# A minibinder against a Streptomyces primase/polymerase domain

The starting design is a 72-residue minibinder that lays a strand and a helix against its target, a DNA primase/polymerase bifunctional N-terminal domain-containing protein from Streptomyces. All structures and outcomes here are computed, with each mutant judged by prediction rather than by experiment.

Target sequence: METTNNHPILLWTPPSGHSAQLQPAGTSWDVVRVPRFIGRPALESLGGATGAVIENPIDGVLYWLIEPGAATEWDMRLLPSVEVWGATAYIEVPPVARTTGAGVHWRVPLRHDRHLTDPAALLAALKIATSAALGPREGATR

Starting design: QLPDDYYLIVRIDGRSGGVRSIVAIVLTPETPSEEANRLFDQLEEIFRDSEEQRAALRRARERARELFGFPQ

Computed backbone of the complex, before any changes:
């Protein structure tokens, strides 16, 4: 693993021009695609711990970026509306300055060249948000 | 049910060169024409080995021009 002053040697950056571009998942990141009604509470739970987040308001989804392969052991049955997209997927990535609008945009922009979200933190936030959205099961909470 | 003349979603879950690809783009009246053309160019490249998907993309591209008034 190479560490030192690796910020100038970033493996991935968003498009810097004025145009969104399709970019492949599976190399620099995998995508966690979350319906907005789950994703907004999850984003609140993550707070400042989140990495970058892309929003597509028309599809009603948020996209998180995680280390490729990090969700392989996730039990997706606990997250019925959530998808993880890897090497077979492409997503529309907005340019860095696009943070609003009806199309895809950065809901949480890249900060200090950190685009990835910690997979364990994201999973925990998604589980809480999913449980809240589907309603509590038996009142055996606490 | 509203018509799609305010936005266009292009979704493809298909094969190209034996590899399954899942792609979606969203176009709105605010999408610059250069961006829309670039996205369609990328889609056509991803699916270059599927004549069926390329034909579908040409039709979607024409529909986008009709809906949003993009120049060629």
């Amino acid at each position: 693993m190479e560490t030192t002053n690796n910020h100038p040697i970033l493996l991935w950056t968003p498009p810097s021009g004025h145009s969104a571009q399709l970019q492949p998942a599976g190399t620099s990141w995998d995508v966690v695609r979350v319906p907005r009604f789950i994703g907004r509470p999850a984003l609140e739970s993550l707070g400042g711990a989140t990495g970058a987040v892309i929003e597509n308001p028309i599809d009603g989804v948020l996209y998180w970026l995680i280390e490729p392969g990090a969700a392989t052991e996730w039990d997706m049955r606990l997250l019925p509306s959530v998808e993880v997209w890897g090497a077979t997927a492409y997503i529309e990535v907005p340019p860095v300055a696009r943070t609003t609008g009806a199309g895809v945009h950065w809901r949480v922009p890249l900060r200090h060249d950190r685009h990835l979200t910690d997979p364990a933190a994201l999973l925990a936030a998604l589980k809480i948000a999913t449980s809240a959205a589907l309603g509590p099961r038996e009142g055996a909470t606490r | 049910q509203l018509p799609d003349d305010y936005y266009l979603i292009v979704r493809i879950d298909g094969r190209s060169g034996g590899v399954r690809s899942i792609v979606a783009i969203v176009l709105t009246p605010e999408t610059p024409s250069e961006e829309a053309n670039r996205l369609f160019d990328q889609l056509e490249e991803i699916f270059r080995d599927s004549e069926e998907q390329r034909a579908a993309l040409r039709r979607a591209r024409e529909r986008a021009r009709e809906l949003f008034g993009f120049p060629q």

The binder's second strand runs along a target strand, making backbone hydrogen bonds to the target's Tyr90 and Glu92. Its first helix covers the target's Ser19 to Leu22 and reaches Tyr90. Its first strand and the preceding loop meet the target's Ile58 and Asp59, while the loop after the second strand rests on the target's Ala102.

## The paired strand and its neighbours

The first mutant combines I22V and I46Y. In the binder's second strand, Ile22 leans on the target's Trp85 and pairs its backbone with Tyr90, a residue that Ile46 touches from the binder's helix. This mutant is predicted to bind worse than the starting design, which is retained. It cannot be placed reliably on the target, so neither substitution can be singled out.

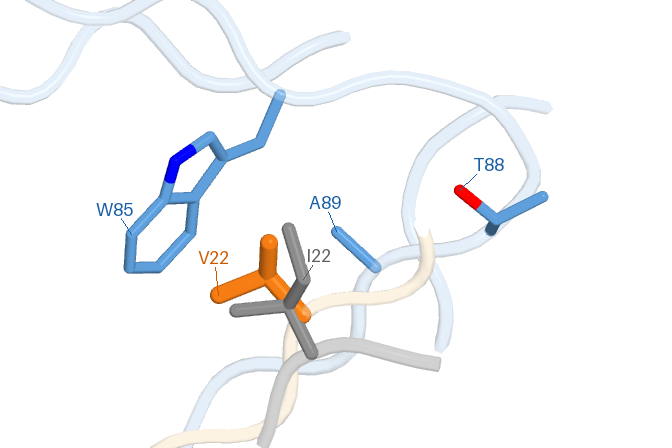
The I22V site near Trp85, Thr88 and Ala89, with the old side chain gray, the new one orange and target residues blue. Dashes in these pictures mark polar contacts in a single prediction; only those that persist from model to model count as bonds in the text.

I9N and I22T make two hydrophobic binder positions polar: Ile9, against the target's Ile58, and Ile22, against its Trp85. The modelled interface improves, and both mutations are carried forward. Asn9 hydrogen-bonds to the target's Asp59, while Thr22 keeps the old contacts and extends the backbone pairing to Thr88. Elsewhere, binder Ile25 meets target Glu92 and binder Arg38 bonds to target Ser19, although binder Arg11 loses its salt bridge to Asp59. The added hydrogen bonds may account for the gain, which belongs to the two mutations jointly.

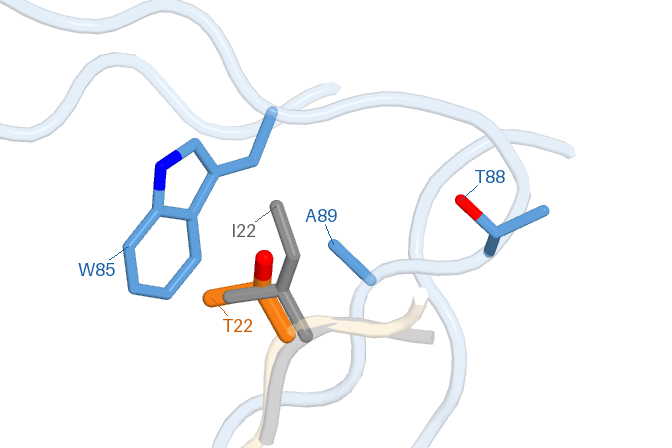
I22T beside the target's Trp85, Thr88 and Ala89.

## The loop facing the target's Ala102

E30V replaces a binder loop glutamate that hydrogen-bonds to the backbone of the target's Ala102. The change is expected to hurt and is dropped. Val30 finds no lasting contact, and a new one between binder Val26 and target Val104 apparently fails to make up for a hydrogen bond that valine's side chain cannot form.

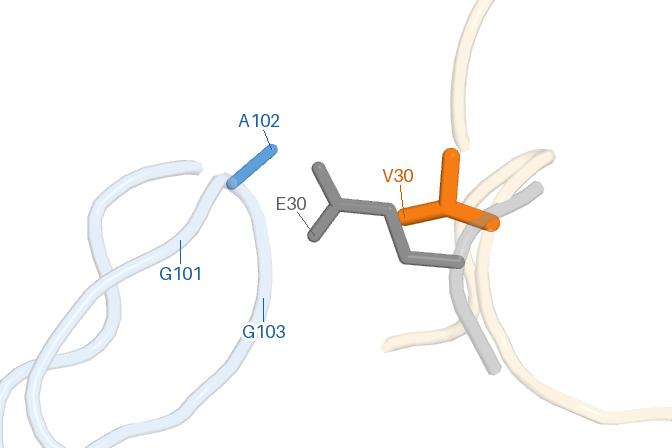
E30V next to the target's Gly101, Ala102 and Gly103.

In the same loop, T28V alters the threonine resting on the target's Ala102. This mutant is predicted to bind better and becomes the best design so far. Val28 touches the target's Gly103 as well as Ala102. Valine is close to threonine in shape, with a methyl in place of the hydroxyl, and probably sits more comfortably against these small, nonpolar residues.

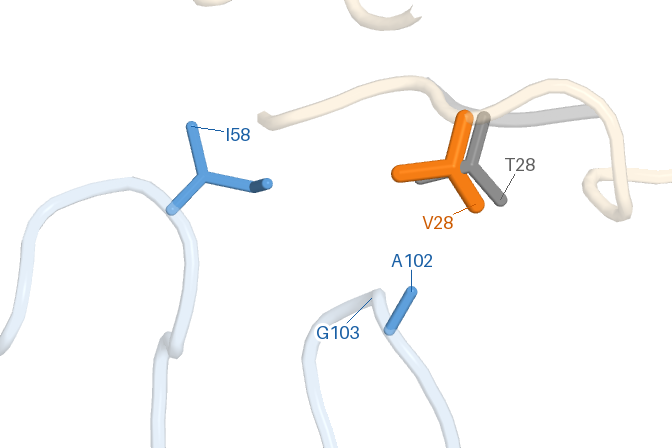
T28V with the target's Ile58, Ala102 and Gly103.

## The central strand and the helix face

V26L and E35D come together. The binder's Val26 nestles among the target's Ile58, Gly103 and Val104 and bonds through its backbone to Glu92. The binder's Glu35 lies on the target's Ser19 and Ala20, hydrogen-bonds to the Ala20 backbone and forms a salt bridge with Arg98, despite the like charge of Glu92 nearby. The modelled interface deteriorates sharply, and neither mutation is kept. No dependable arrangement of the complex emerges. Leucine may crowd its site, or aspartate may fall short of glutamate's partners.

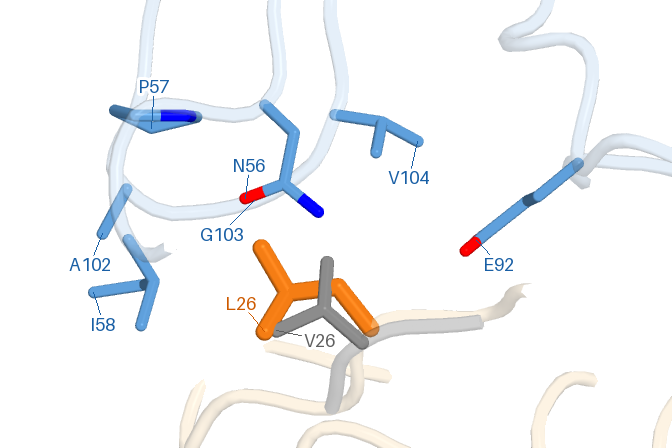
V26L among target residues including Ile58, Glu92, Gly103 and Val104.

A24Y puts an aromatic ring on the second strand, where alanine only grazes the target's Leu22, Tyr63 and Tyr90 to Glu92. Predicted binding is far worse than for the best design so far, so the mutant is set aside. Tyr24 reaches the target's Trp85 and pairs with the Tyr90 backbone, but the binder shifts and its Thr22 loses contact with Trp85. In this sequence, the ring seems to find room only by disturbing its surroundings.

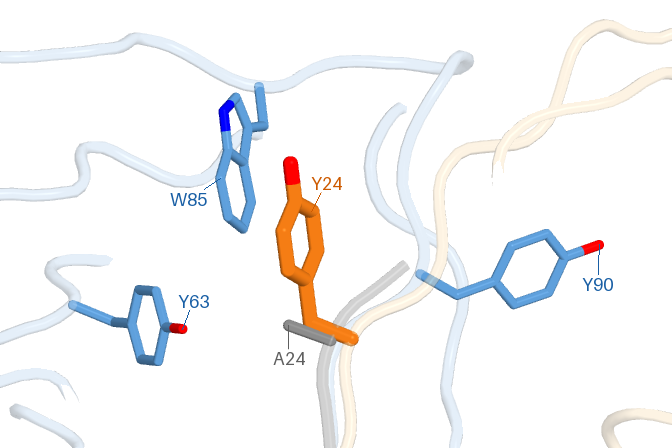
A24Y near the target's Tyr63, Trp85 and Tyr90.

L39R changes a helix leucine that sits against the target's Gln21. It is expected to hurt badly, and leucine stays. The prediction settles on no trustworthy placement, but a long, charged side chain plausibly fits poorly where the helix lies close to the target.

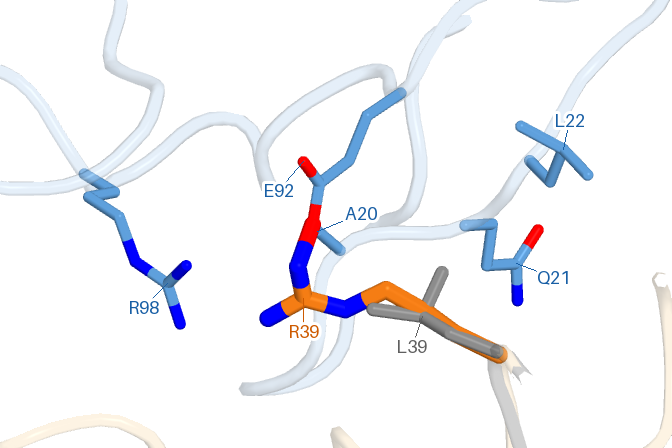
L39R with the target's Ala20, Gln21, Leu22, Glu92 and Arg98.

S21W and I46Y enlarge two binder residues: Ser21, which brushes the target's Thr88, and Ile46, which contacts its Tyr90. The pair is predicted to bind much worse and is discarded. There is no reliable complex to inspect. Both mutants containing Tyr46 share this problem, which casts suspicion on that ring, though neither tests it alone.

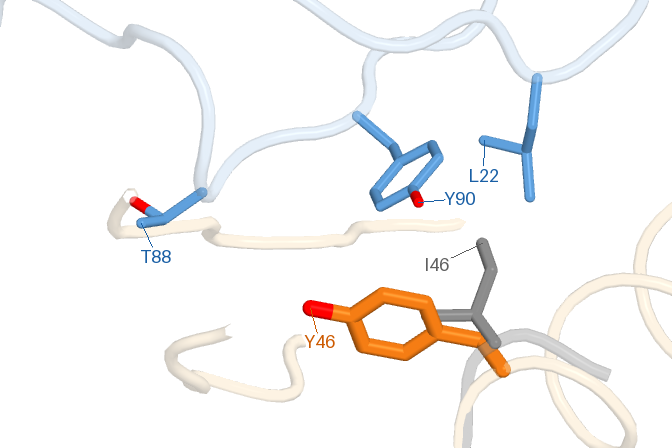
I46Y laid onto the earlier design's pose, near the target's Leu22, Thr88 and Tyr90.

L39Y swaps the helix leucine on the target's Gln21 for an aromatic residue. The modelled interface deteriorates severely, leaving the best design so far unchanged. As with arginine, the binder's position is uncertain. Both replacements are larger and more polar than leucine, suggesting that this spot suits a hydrophobic side chain of moderate size.

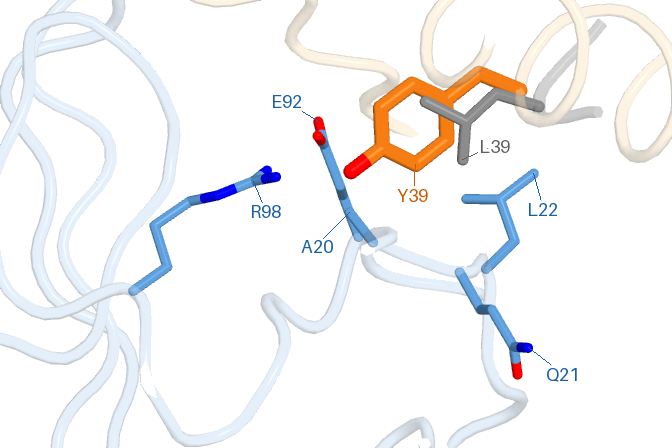
L39Y laid onto the earlier design's pose, near the target's Ala20 to Leu22, Glu92 and Arg98.

One helical turn along, L43A trims a side chain in contact with the target's Leu22. This mutation is expected to help and is adopted. Ala43 hardly reaches Leu22, and binder Ile25 loses its contact with target Glu92, but binder Ala24 gains a backbone hydrogen bond with target Tyr90. Less bulk on the helix may let the strands settle into closer pairing.

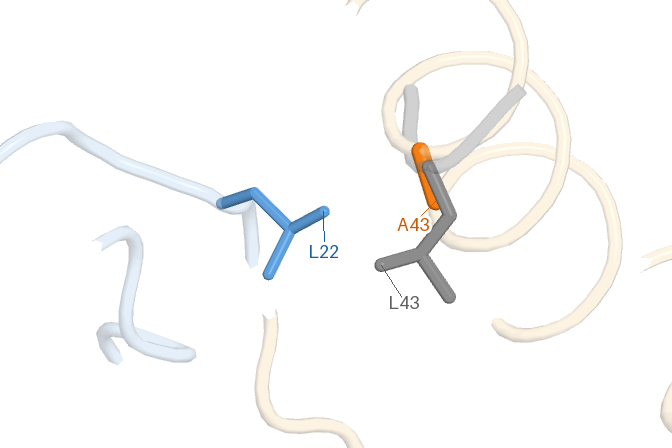
L43A opposite the target's Leu22.

## Around the target's Ile58 and Tyr90

Y7H and N9I change the binder's Tyr7, which lies on the target's Ile58, and Asn9, which bonds to its Asp59. The mutant is predicted to bind worse and is not retained. His7 and the restored Ile9 both touch Ile58, but the hydrogen bond from position 9 is gone. That loss, the smaller ring at position 7, or both could be responsible.

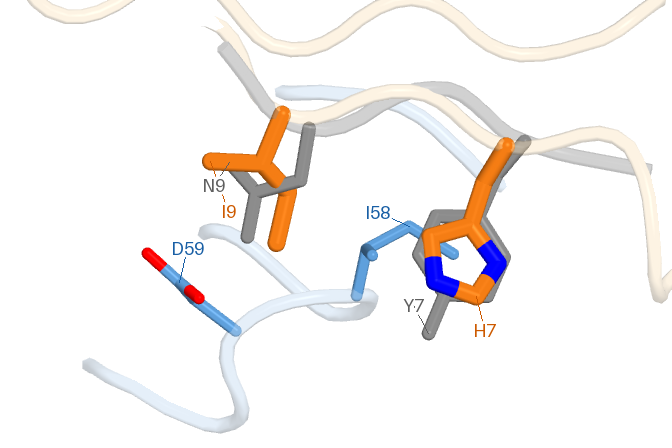
Y7H and N9I beside the target's Ile58 and Asp59.

T22S is paired with V28N. At this stage the binder's Thr22 makes backbone bonds with the target's Thr88 and Tyr90, and its Val28 touches the target's Ile58, Ala102 and Gly103. Together the mutations are expected to hurt greatly, and both are dropped. Ser22 preserves the pairing and adds contact with the target's Ala89, whereas Asn28 holds on to Ile58 alone. Lost packing against the Ala102 loop is a plausible cause, though the two effects are not separated.

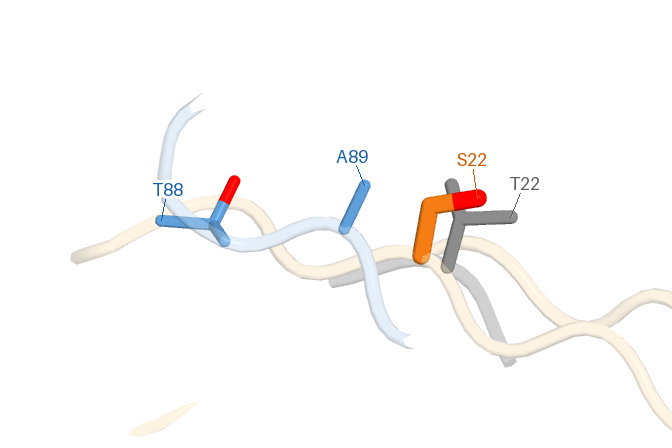
T22S alongside the target's Thr88 and Ala89.

I46M exchanges the branched helix residue on the target's Tyr90 for a flexible, unbranched one. The modelled interface deteriorates steeply, so Ile46 remains. Met46 still touches Tyr90, and the contacts do not explain the drop. Isoleucine's compact shape may matter.

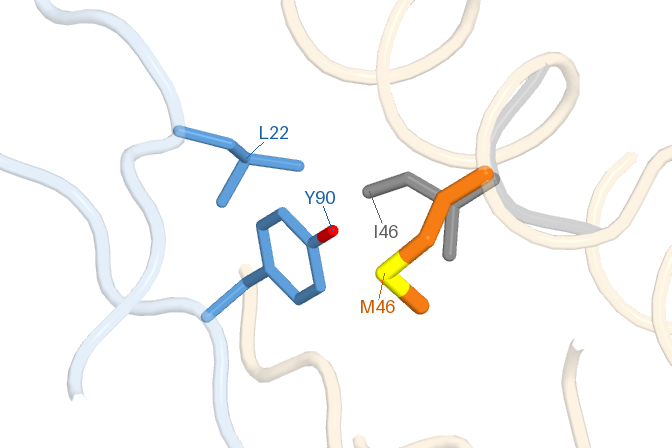
I46M with the target's Leu22 and Tyr90.

Y7R replaces the binder's aromatic ring on the target's Ile58 with a charged side chain. The result is predicted to bind far worse, and tyrosine is kept. Arg7 also reaches Ile58, as histidine does, so contact alone does not distinguish them. Tyrosine's broad ring may simply cover this hydrophobic residue better.

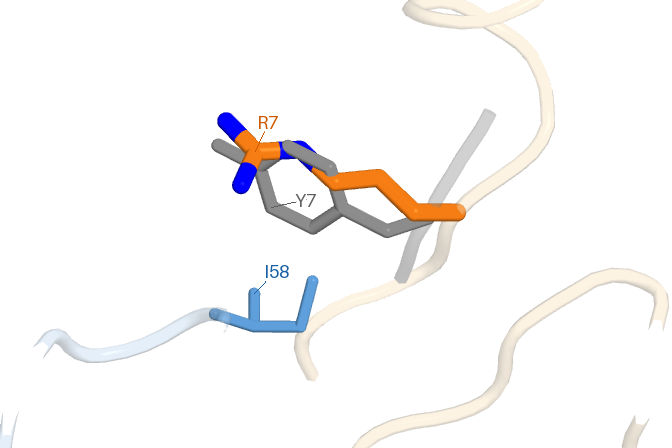
Y7R against the target's Ile58.

## Along the strand pairing and the start of the helix

T22R and A24Y put large side chains on two binder strand positions. Thr22 pairs its backbone with the target's Thr88 and Tyr90, and Ala24 with Tyr90. The modelled interface improves greatly, making this the best design so far. The backbone bonds persist, Arg22 adds a hydrogen bond to Thr88 and contact with the target's Ala89, and Tyr24 lies against the target's Trp85. A24Y alone is strongly unfavorable in the earlier design, so its effect appears to depend on context. Arg22, the intervening L43A or both may help accommodate the ring, and neither new mutation can take sole credit.

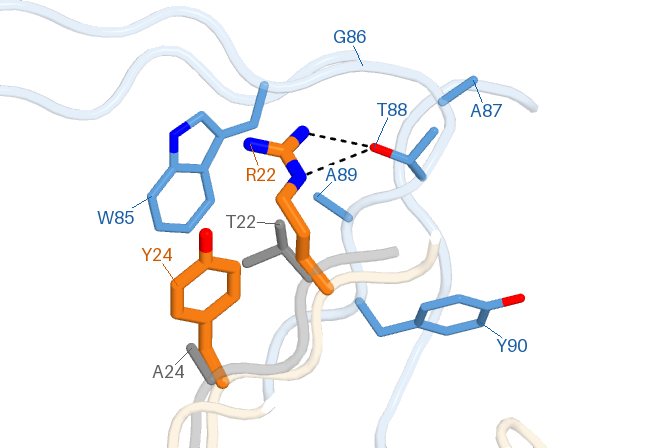
T22R and A24Y along the target's Trp85 to Tyr90.

V23L and E35L alter the binder's Val23, which touches the target's Leu22 and Tyr90, and its Glu35, which engages the target's Ser19, Ala20 and Arg98. This mutant is predicted to bind far worse and is rejected. It has no well-defined position on the target. Leucine cannot reproduce glutamate's salt bridge or side-chain hydrogen bond, but crowding at position 23 could also contribute.

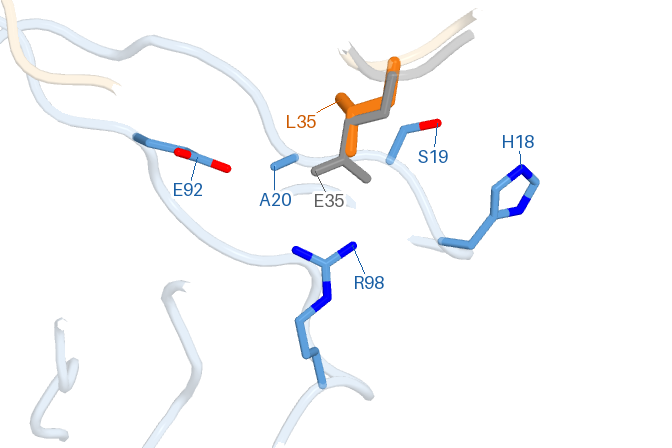
E35L near the target's His18, Ser19, Ala20, Glu92 and Arg98.

## The whole interface

The best design overall carries I9N, I22R, A24Y, T28V and L43A relative to the start and is predicted to bind far better. Its interface is modelled with confidence and again includes the salt bridge from binder Arg11 to target Asp59.

Final design: QLPDDYYLNVRIDGRSGGVRSRVYIVLVPETPSEEANRLFDQAEEIFRDSEEQRAALRRARERARELFGFPQ

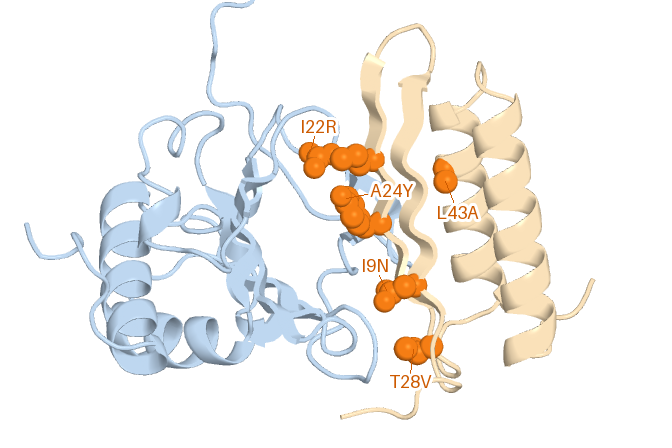
The final complex, with the target pale blue, the binder pale orange and side chains that differ from the start as orange spheres.

The predictions favor a binder strand hydrogen-bonded along the target's Thr88 to Glu92. On that strand they favor Arg22 together with Tyr24, in a design with a small Ala43, and retain valines at 23 and 26. Around the target's Ile58, Asp59 and Ala102, the preferred binder residues are an aromatic Tyr7, a nonpolar Val28, and hydrogen-bonding Asn9 and Glu30. On the binder's helix, Glu35 reaches the target's Arg98, while aliphatic Leu39 and Ile46 cover its Gln21 and Tyr90.

Single mutants argue against arginine at binder position 7, valine at 30, bulky polar residues at 39, methionine at 46, and Tyr24 alongside Thr22 and Leu43. Evidence from paired mutations, which is less certain, also discourages enlarging Val23 or Val26, placing asparagine at 28 or tyrosine at 46, and shortening or neutralizing Glu35.